User: Which surface does this 83-residue minibinder cover on its target, a bacterial TPM domain-containing protein?

Target: MANRSSVPRKFFSRDEQQRIVAAIHAAEQRTSGEIRFHVERDVPKGEPSGGDPYLRARELFGRMGMHATGERNGVLVYLAVRARRFAIVGDEELHRRVGDGFWQDVAALMAARFAADDFAGGIEAGIARIGEKLREHFPHRDDDANELSDDISFGDQPTD

Starting binder: MKVEFVEIKESEDGYIKKFTFLLENEKGVVRELELYLPNKKKEKDAVPPIFYEGLPELFEDMSVEEIEEFFKKLFRKAAELNQ

In silico complex, binder last:
Amino acid sequence: MANRSSVPRKFFSRDEQQRIVAAIHAAEQRTSGEIRFHVERDVPKGEPSGGDPYLRARELFGRMGMHATGERNGVLVYLAVRARRFAIVGDEELHRRVGDGFWQDVAALMAARFAADDFAGGIEAGIARIGEKLREHFPHRDDDANELSDDISFGDQPTD
Amino acid sequence: MKVEFVEIKESEDGYIKKFTFLLENEKGVVRELELYLPNKKKEKDAVPPIFYEGLPELFEDMSVEEIEEFFKKLFRKAAELNQ
């Protein structure tokens, strides 16, 4: 198996990063929901996450201000590229409407593509599926301000 | 693909249950897989993550569609155990 870079900014090619950003933008069309994608190398082992990818994603969700959507419908997709862990965190109102089955389906489609070494495709497909549910449950016109960045969030700053 | 349920553990805060499965393919590759589901008795705003490590070797002879169906079935099994 060929080694992949464990540097977050190098894990996805430039073209793959642009595809993911475009997928986020497309998924946020005609909805008040916001989607963010965060990439880091490993799940931090210190508090508060203790190596747990879900607790880390929840911590980041709070730090990134993602509860600030008025309808409580933000979504964070989290990937630790060296640790090979991912998690999806949806805010409480979205989760209440879609339920556990939806998140499990999104996780399954993403995991299958990650297992086939198609990480960008997995992220794109997962984001597109989330976008469908956001438009279904939280339809809004394009005049809503995008309060969160569509850019990929990286855990470490790039170094030359 | 052979699947063996190993254990359920609760997170220290009690909001998440971790399900551990042992997976073995026809070539004898063995991997441990962790899935996370909300603890329904303490659930508030939790959503499931997936732990994914070492899986490309485990699934090398399966199509993406077959792998996706496998994960869907595994999540359903975990959800049954969660009740």

Expert: It covers the target strand from Arg84 to Gly90, the helical face from Asp100 to Phe119, and a patch around Tyr54. All structures and binding effects here are computed estimates, untested by experiment.

User: Does the binder variant p.Val47Ile retain less affinity than the start, our working design?

Expert: In binder strand 4, Val47 touches target Ile88, Val89 and Trp103, and its backbone hydrogen-bonds to Tyr54. No, predicted affinity is about the same. Isoleucine adds target Gly90 but loses that bond, perhaps an even trade.

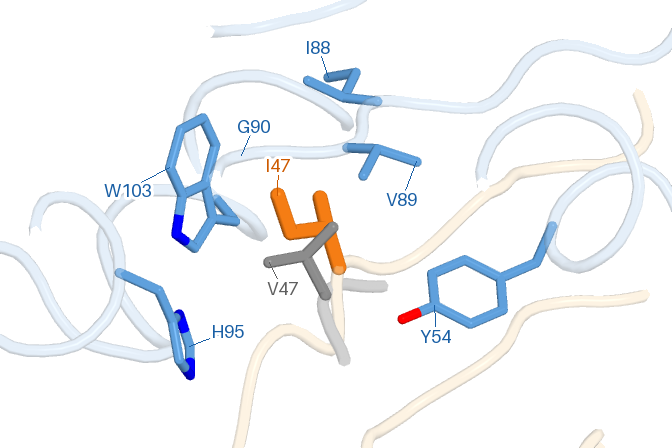
Binder p.Val47Ile by target Tyr54, Ile88 and Trp103, with the old side chain gray, the new orange and target residues blue. Dashes in these pictures mark polar contacts in a single prediction; the description keeps to bonds found in a majority of the models.

User: Could p.Pro56Ala cost some grip?

Expert: Pro56, in binder helix 1, only grazes target Ala115. No, the modeled grip stays much as before. Alanine grazes the same residue.

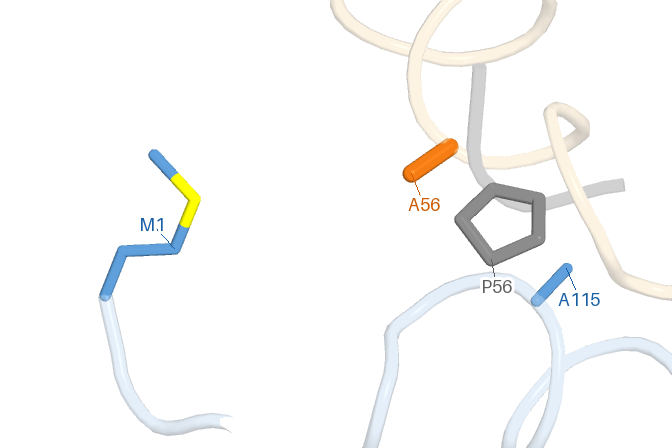
Binder p.Pro56Ala by target Ala115.

User: Does p.Leu37Ile improve complementarity?

Expert: Leu37, in binder strand 3, rests on target Gln104. No, predicted binding is essentially unchanged. Isoleucine keeps no lasting contact, suggesting this one contributes little.

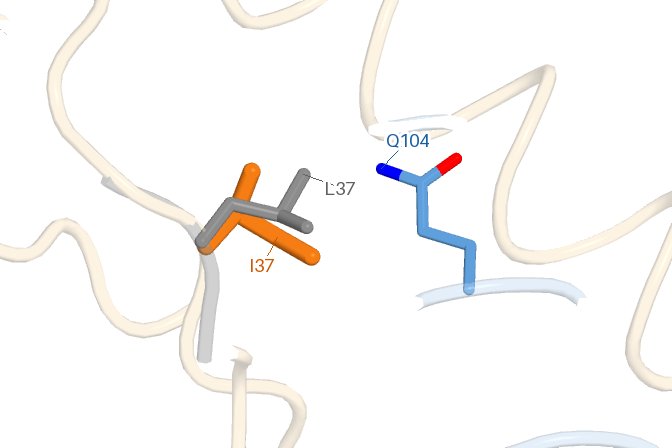
Binder p.Leu37Ile by target Gln104.

User: Does p.Ile50Val improve recognition?

Expert: Ile50, in binder strand 4, touches target Phe86 and Ala107 and pairs backbones with Phe86. No, computed recognition is about level. Valine only skims the target strand, so the contacts don't explain this tolerance.

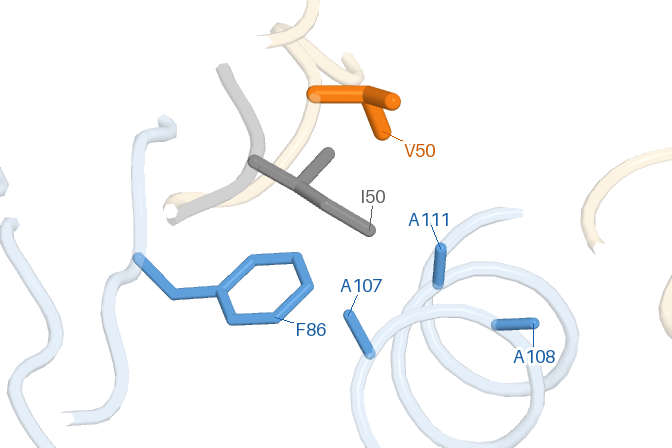
Binder p.Ile50Val by target Phe86 and Ala107.

User: Does p.Glu43Leu retain, exceed or fall short of the working design's binding?

Expert: Glu43, in a binder loop, lies near the similarly negative target Asp100. The candidate roughly retains predicted binding. Leucine removes the apparently minor repulsion but finds no steady partner.

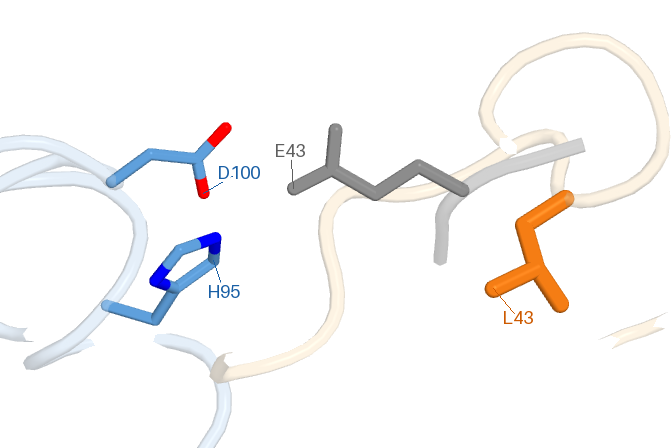
Binder p.Glu43Leu by target His95 and Asp100.

User: Does p.Pro48Val retain less affinity?

Expert: Pro48, in binder strand 4, lies against target Trp103. No, it is predicted to hold more, and becomes the working design. Valine meets target Tyr54, although binder Ile50 loses its backbone bond to target Phe86. Valine generally suits strands better than proline, which may explain the gain.

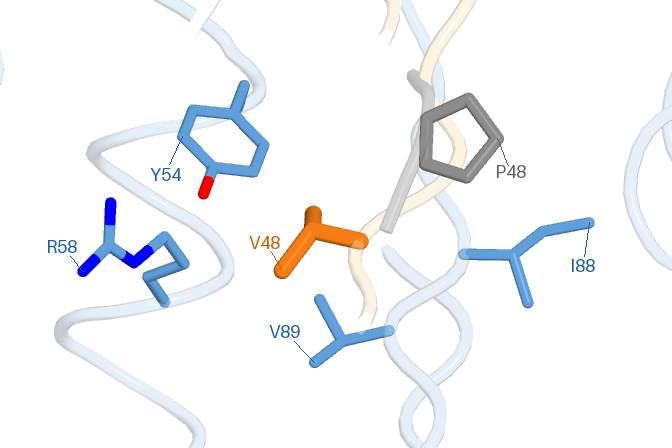
Binder p.Pro48Val by target Tyr54 and Ile88, with the old binder overlaid on the new pose.

User: Could p.Tyr36Pro loosen the grip?

Expert: Tyr36, in binder strand 3, contacts target Asp52 and Pro53. No, the expected grip stays similar. Proline merely brushes Asp52, but gains elsewhere, including a salt bridge from binder Glu43 to target Arg58, may compensate.

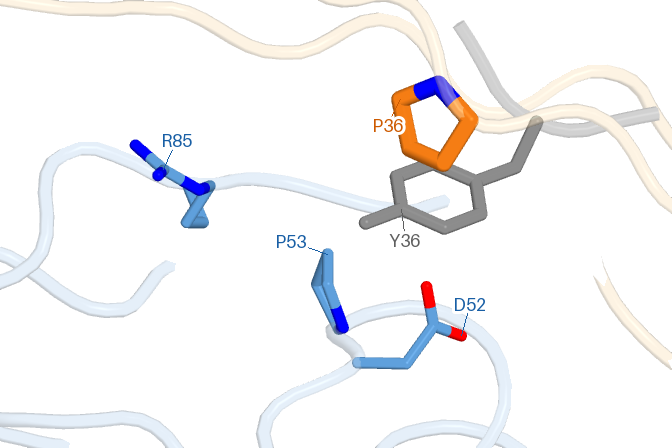
Binder p.Tyr36Pro by target Asp52 and Pro53.

User: Does p.Val64Trp improve the fit?

Expert: Val64, in binder helix 2, sits against target Ala112 and Arg113. No, predicted binding worsens, so valine stays. Tryptophan keeps only Arg113, and is probably too bulky to settle close to this helix.

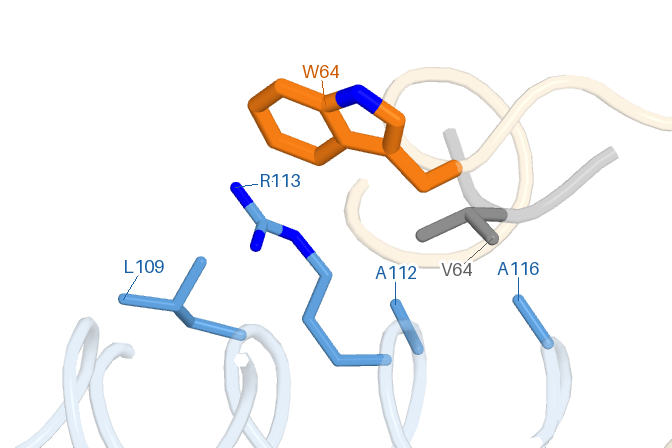
Binder p.Val64Trp by target Ala112 and Arg113.

User: Does p.Phe51Tyr confer better recognition?

Expert: Phe51, in binder strand 4, touches target Phe86. No, modeled recognition hardly moves. Tyrosine leans on target Arg85 instead, apparently a comparable contact.

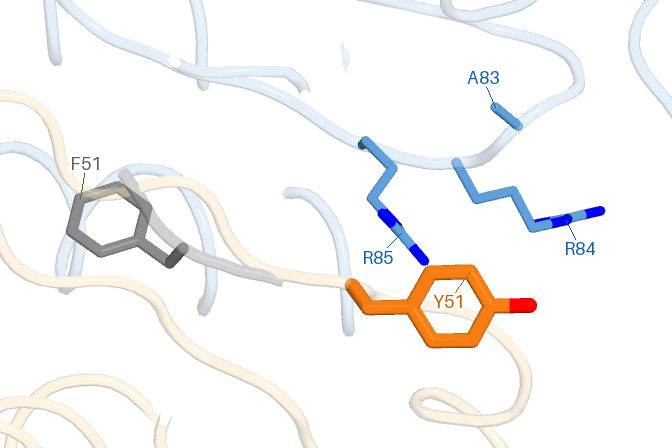
Binder p.Phe51Tyr by target Arg84 and Arg85, with the old binder overlaid on the new pose.

User: Does p.Phe51Tyr/p.Glu68Ile/p.Lys72Tyr match, exceed or fall short of the working design?

Expert: Binder Phe51 touches target Phe86. In binder helix 2, Glu68 contacts target Ala108 and Leu109 and forms a salt bridge with Arg113, while Lys72 skims target Asp105 and Ala108. The candidate falls short in predicted binding and is dropped. Tyr51 meets target Arg85, Ile68 meets target Leu109 and Ala112, and Tyr72 grazes target Asp105. Salt bridges to target Arg113 and Arg85 disappear, a plausible cause, though no single substitution can be blamed.

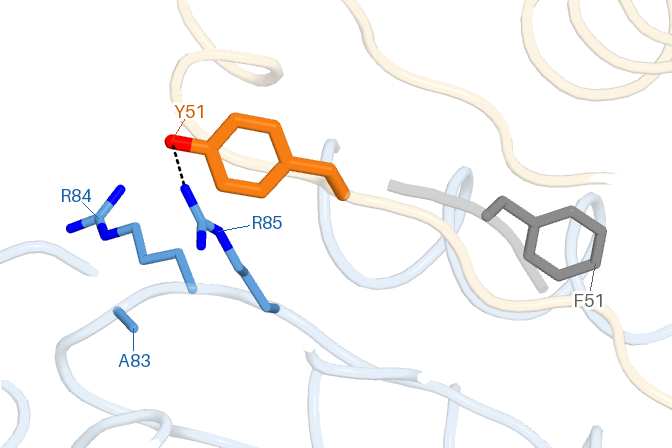
Binder p.Phe51Tyr within the combination, by target Arg84 and Arg85, with the old binder overlaid on the new pose.

User: With binder Val48 in place, does p.Val47Ile retain less affinity?

Expert: Binder Val47 now only brushes target Val89, Gly90, His95 and Trp103. No, computed affinity is again similar. Isoleucine settles on Trp103, seemingly adding little.

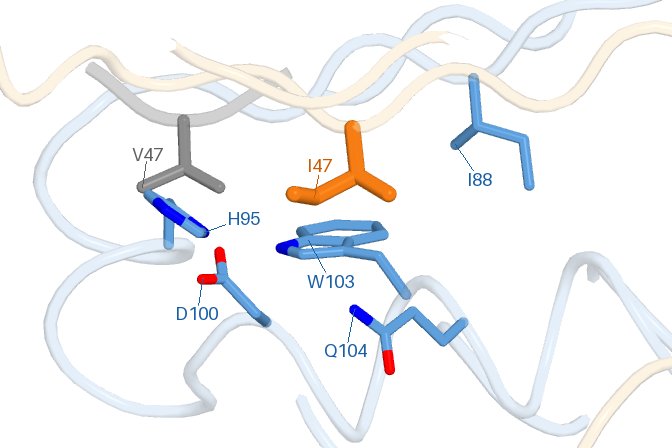
Binder p.Val47Ile by target His95 and Trp103, with the old binder overlaid on the new pose.

User: Could p.Tyr15Asn cost some grip?

Expert: Tyr15, in a binder loop, lightly touches target Tyr54 and Arg58. No, the predicted grip holds. Asparagine has no stable contact, but there is probably little to lose.

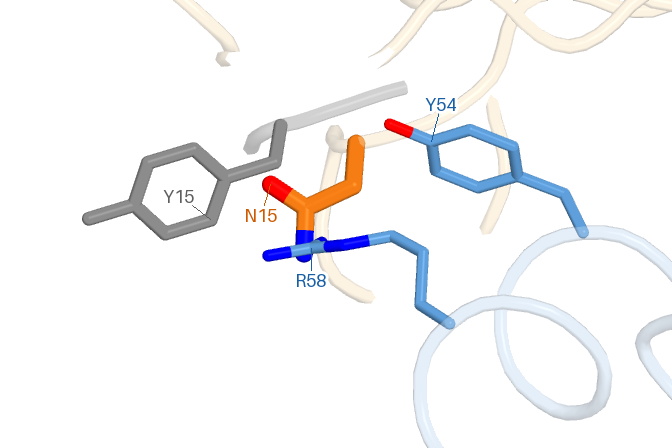
Binder p.Tyr15Asn by target Tyr54 and Arg58.

User: Does p.Phe51Asn improve complementarity?

Expert: Binder Phe51 still rests on target Phe86. Yes, predicted binding improves, and the substitution joins the working design. Asparagine lies against target Arg85 and hydrogen-bonds to it. Tyrosine reaches that arginine without such a bond or any benefit, so the small polar amide may be what matters, though contacts also shift elsewhere.

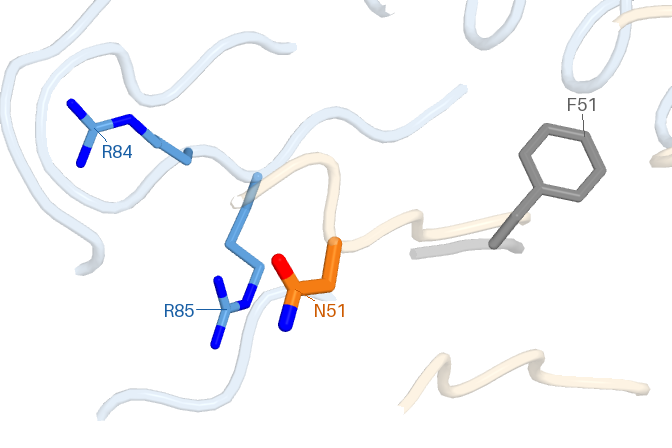
Binder p.Phe51Asn by target Arg84 and Arg85, with the old binder overlaid on the new pose.

User: Does p.Pro49Gly improve recognition?

Expert: Pro49, in binder strand 4, presses on target Pro53 and Tyr54. Yes, modeled recognition improves, and glycine is carried forward. It only skims target Phe86 and Ala87, but binder Ser11 now reaches target Leu55, and binder Asp13 forms a salt bridge with target Arg58. Removing the rigid ring may let the binder reseat.

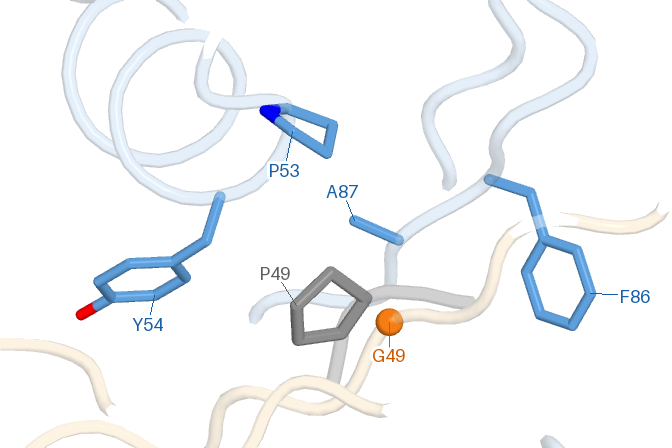
Binder p.Pro49Gly by target Pro53, Tyr54, Phe86 and Ala87.

User: Does p.Tyr36Ala/p.Tyr52Ile/p.Phe71Leu match, exceed or fall short of the working design?

Expert: Binder Tyr36 touches target Pro53. Tyr52, in a binder loop, contacts target Leu79, Arg84, Arg85, Phe86, Phe114 and Phe119, and Phe71, in binder helix 2, covers target Ala108 and Ala111. The candidate exceeds it in predicted binding and replaces it.

Ala36 meets target Tyr54, as binder Lys18 and Glu34 now do. Ile52 keeps the three target phenylalanines and a backbone bond to Arg84, and Leu71 keeps both alanines. Smaller side chains may allow a closer approach, but their separate contributions are unknown.

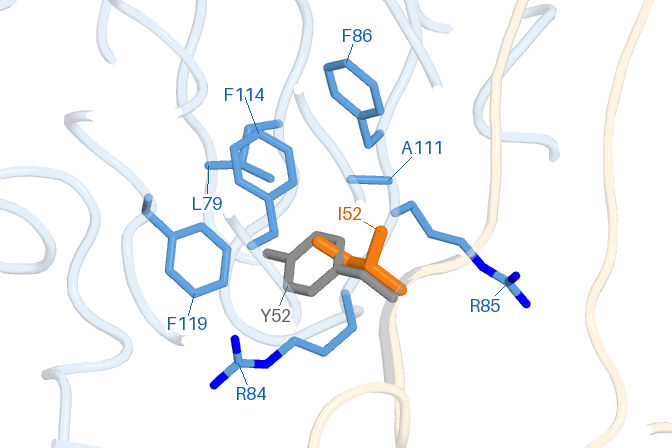
Binder p.Tyr52Ile by target Arg84, Phe86, Phe114 and Phe119.

User: Does p.Ile67Val retain less affinity?

Expert: Ile67, in binder helix 2, sits on target Ala112. No, expected affinity is about equal. Valine keeps that contact, so the extra carbon seems dispensable.

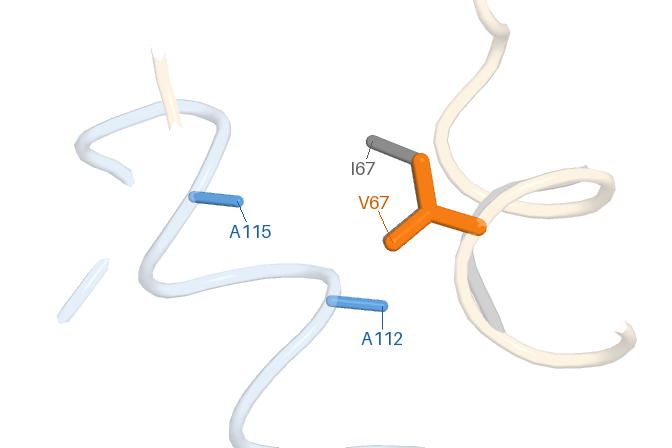
Binder p.Ile67Val by target Ala112 and Ala115.

User: Could p.Ala79His weaken the grip?

Expert: Ala79, in binder helix 2, scarcely reaches target Gln104. No, the computed grip stays much the same. Histidine touches target Asp100 and hydrogen-bonds to Gln104, contacts that may only replace those with water.

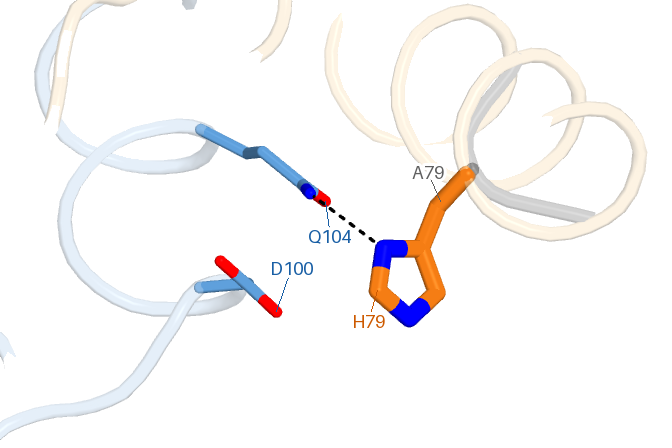
Binder p.Ala79His by target Asp100 and Gln104.

User: Which candidate is best overall?

Expert: The one carrying p.Tyr36Ala/p.Pro48Val/p.Pro49Gly/p.Phe51Asn/p.Tyr52Ile/p.Phe71Leu, which is predicted to bind far better than the start, with a confidently modeled interface.

Its sequence: MKVEFVEIKESEDGYIKKFTFLLENEKGVVRELELALPNKKKEKDAVVGINIEGLPELFEDMSVEEIEEFLKKLFRKAAELNQ

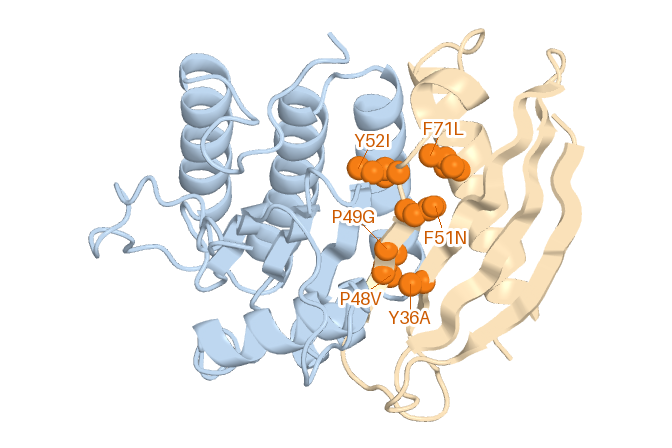
The whole complex, with the target pale blue, the binder pale orange and side chains differing from the start as orange spheres.

User: What does this target want from a binder?

Expert: The predictions favor strand pairing, with the backbones of binder Ala46, Val48, Ile50 and Ile52 bonding to target Gly90, Ile88, Phe86 and Arg84. Along that binder stretch they prefer valine at 48 and glycine at 49 over proline, asparagine at 51 beside target Arg85, and a hydrophobic residue at 52 among the target phenylalanines.

Against the target's alanine-rich helix, they favor hydrophobic binder residues at 64, 67, 71 and 75, flanked by binder Glu68 pairing with target Arg113. Around target Tyr54, the best model places a small binder Ala36, with salt bridges from binder Asp13 and Lys18 to target Arg58 and Asp52.

They argue against tryptophan at binder position 64 and, less certainly, against trading both charges at 68 and 72 for hydrophobic groups.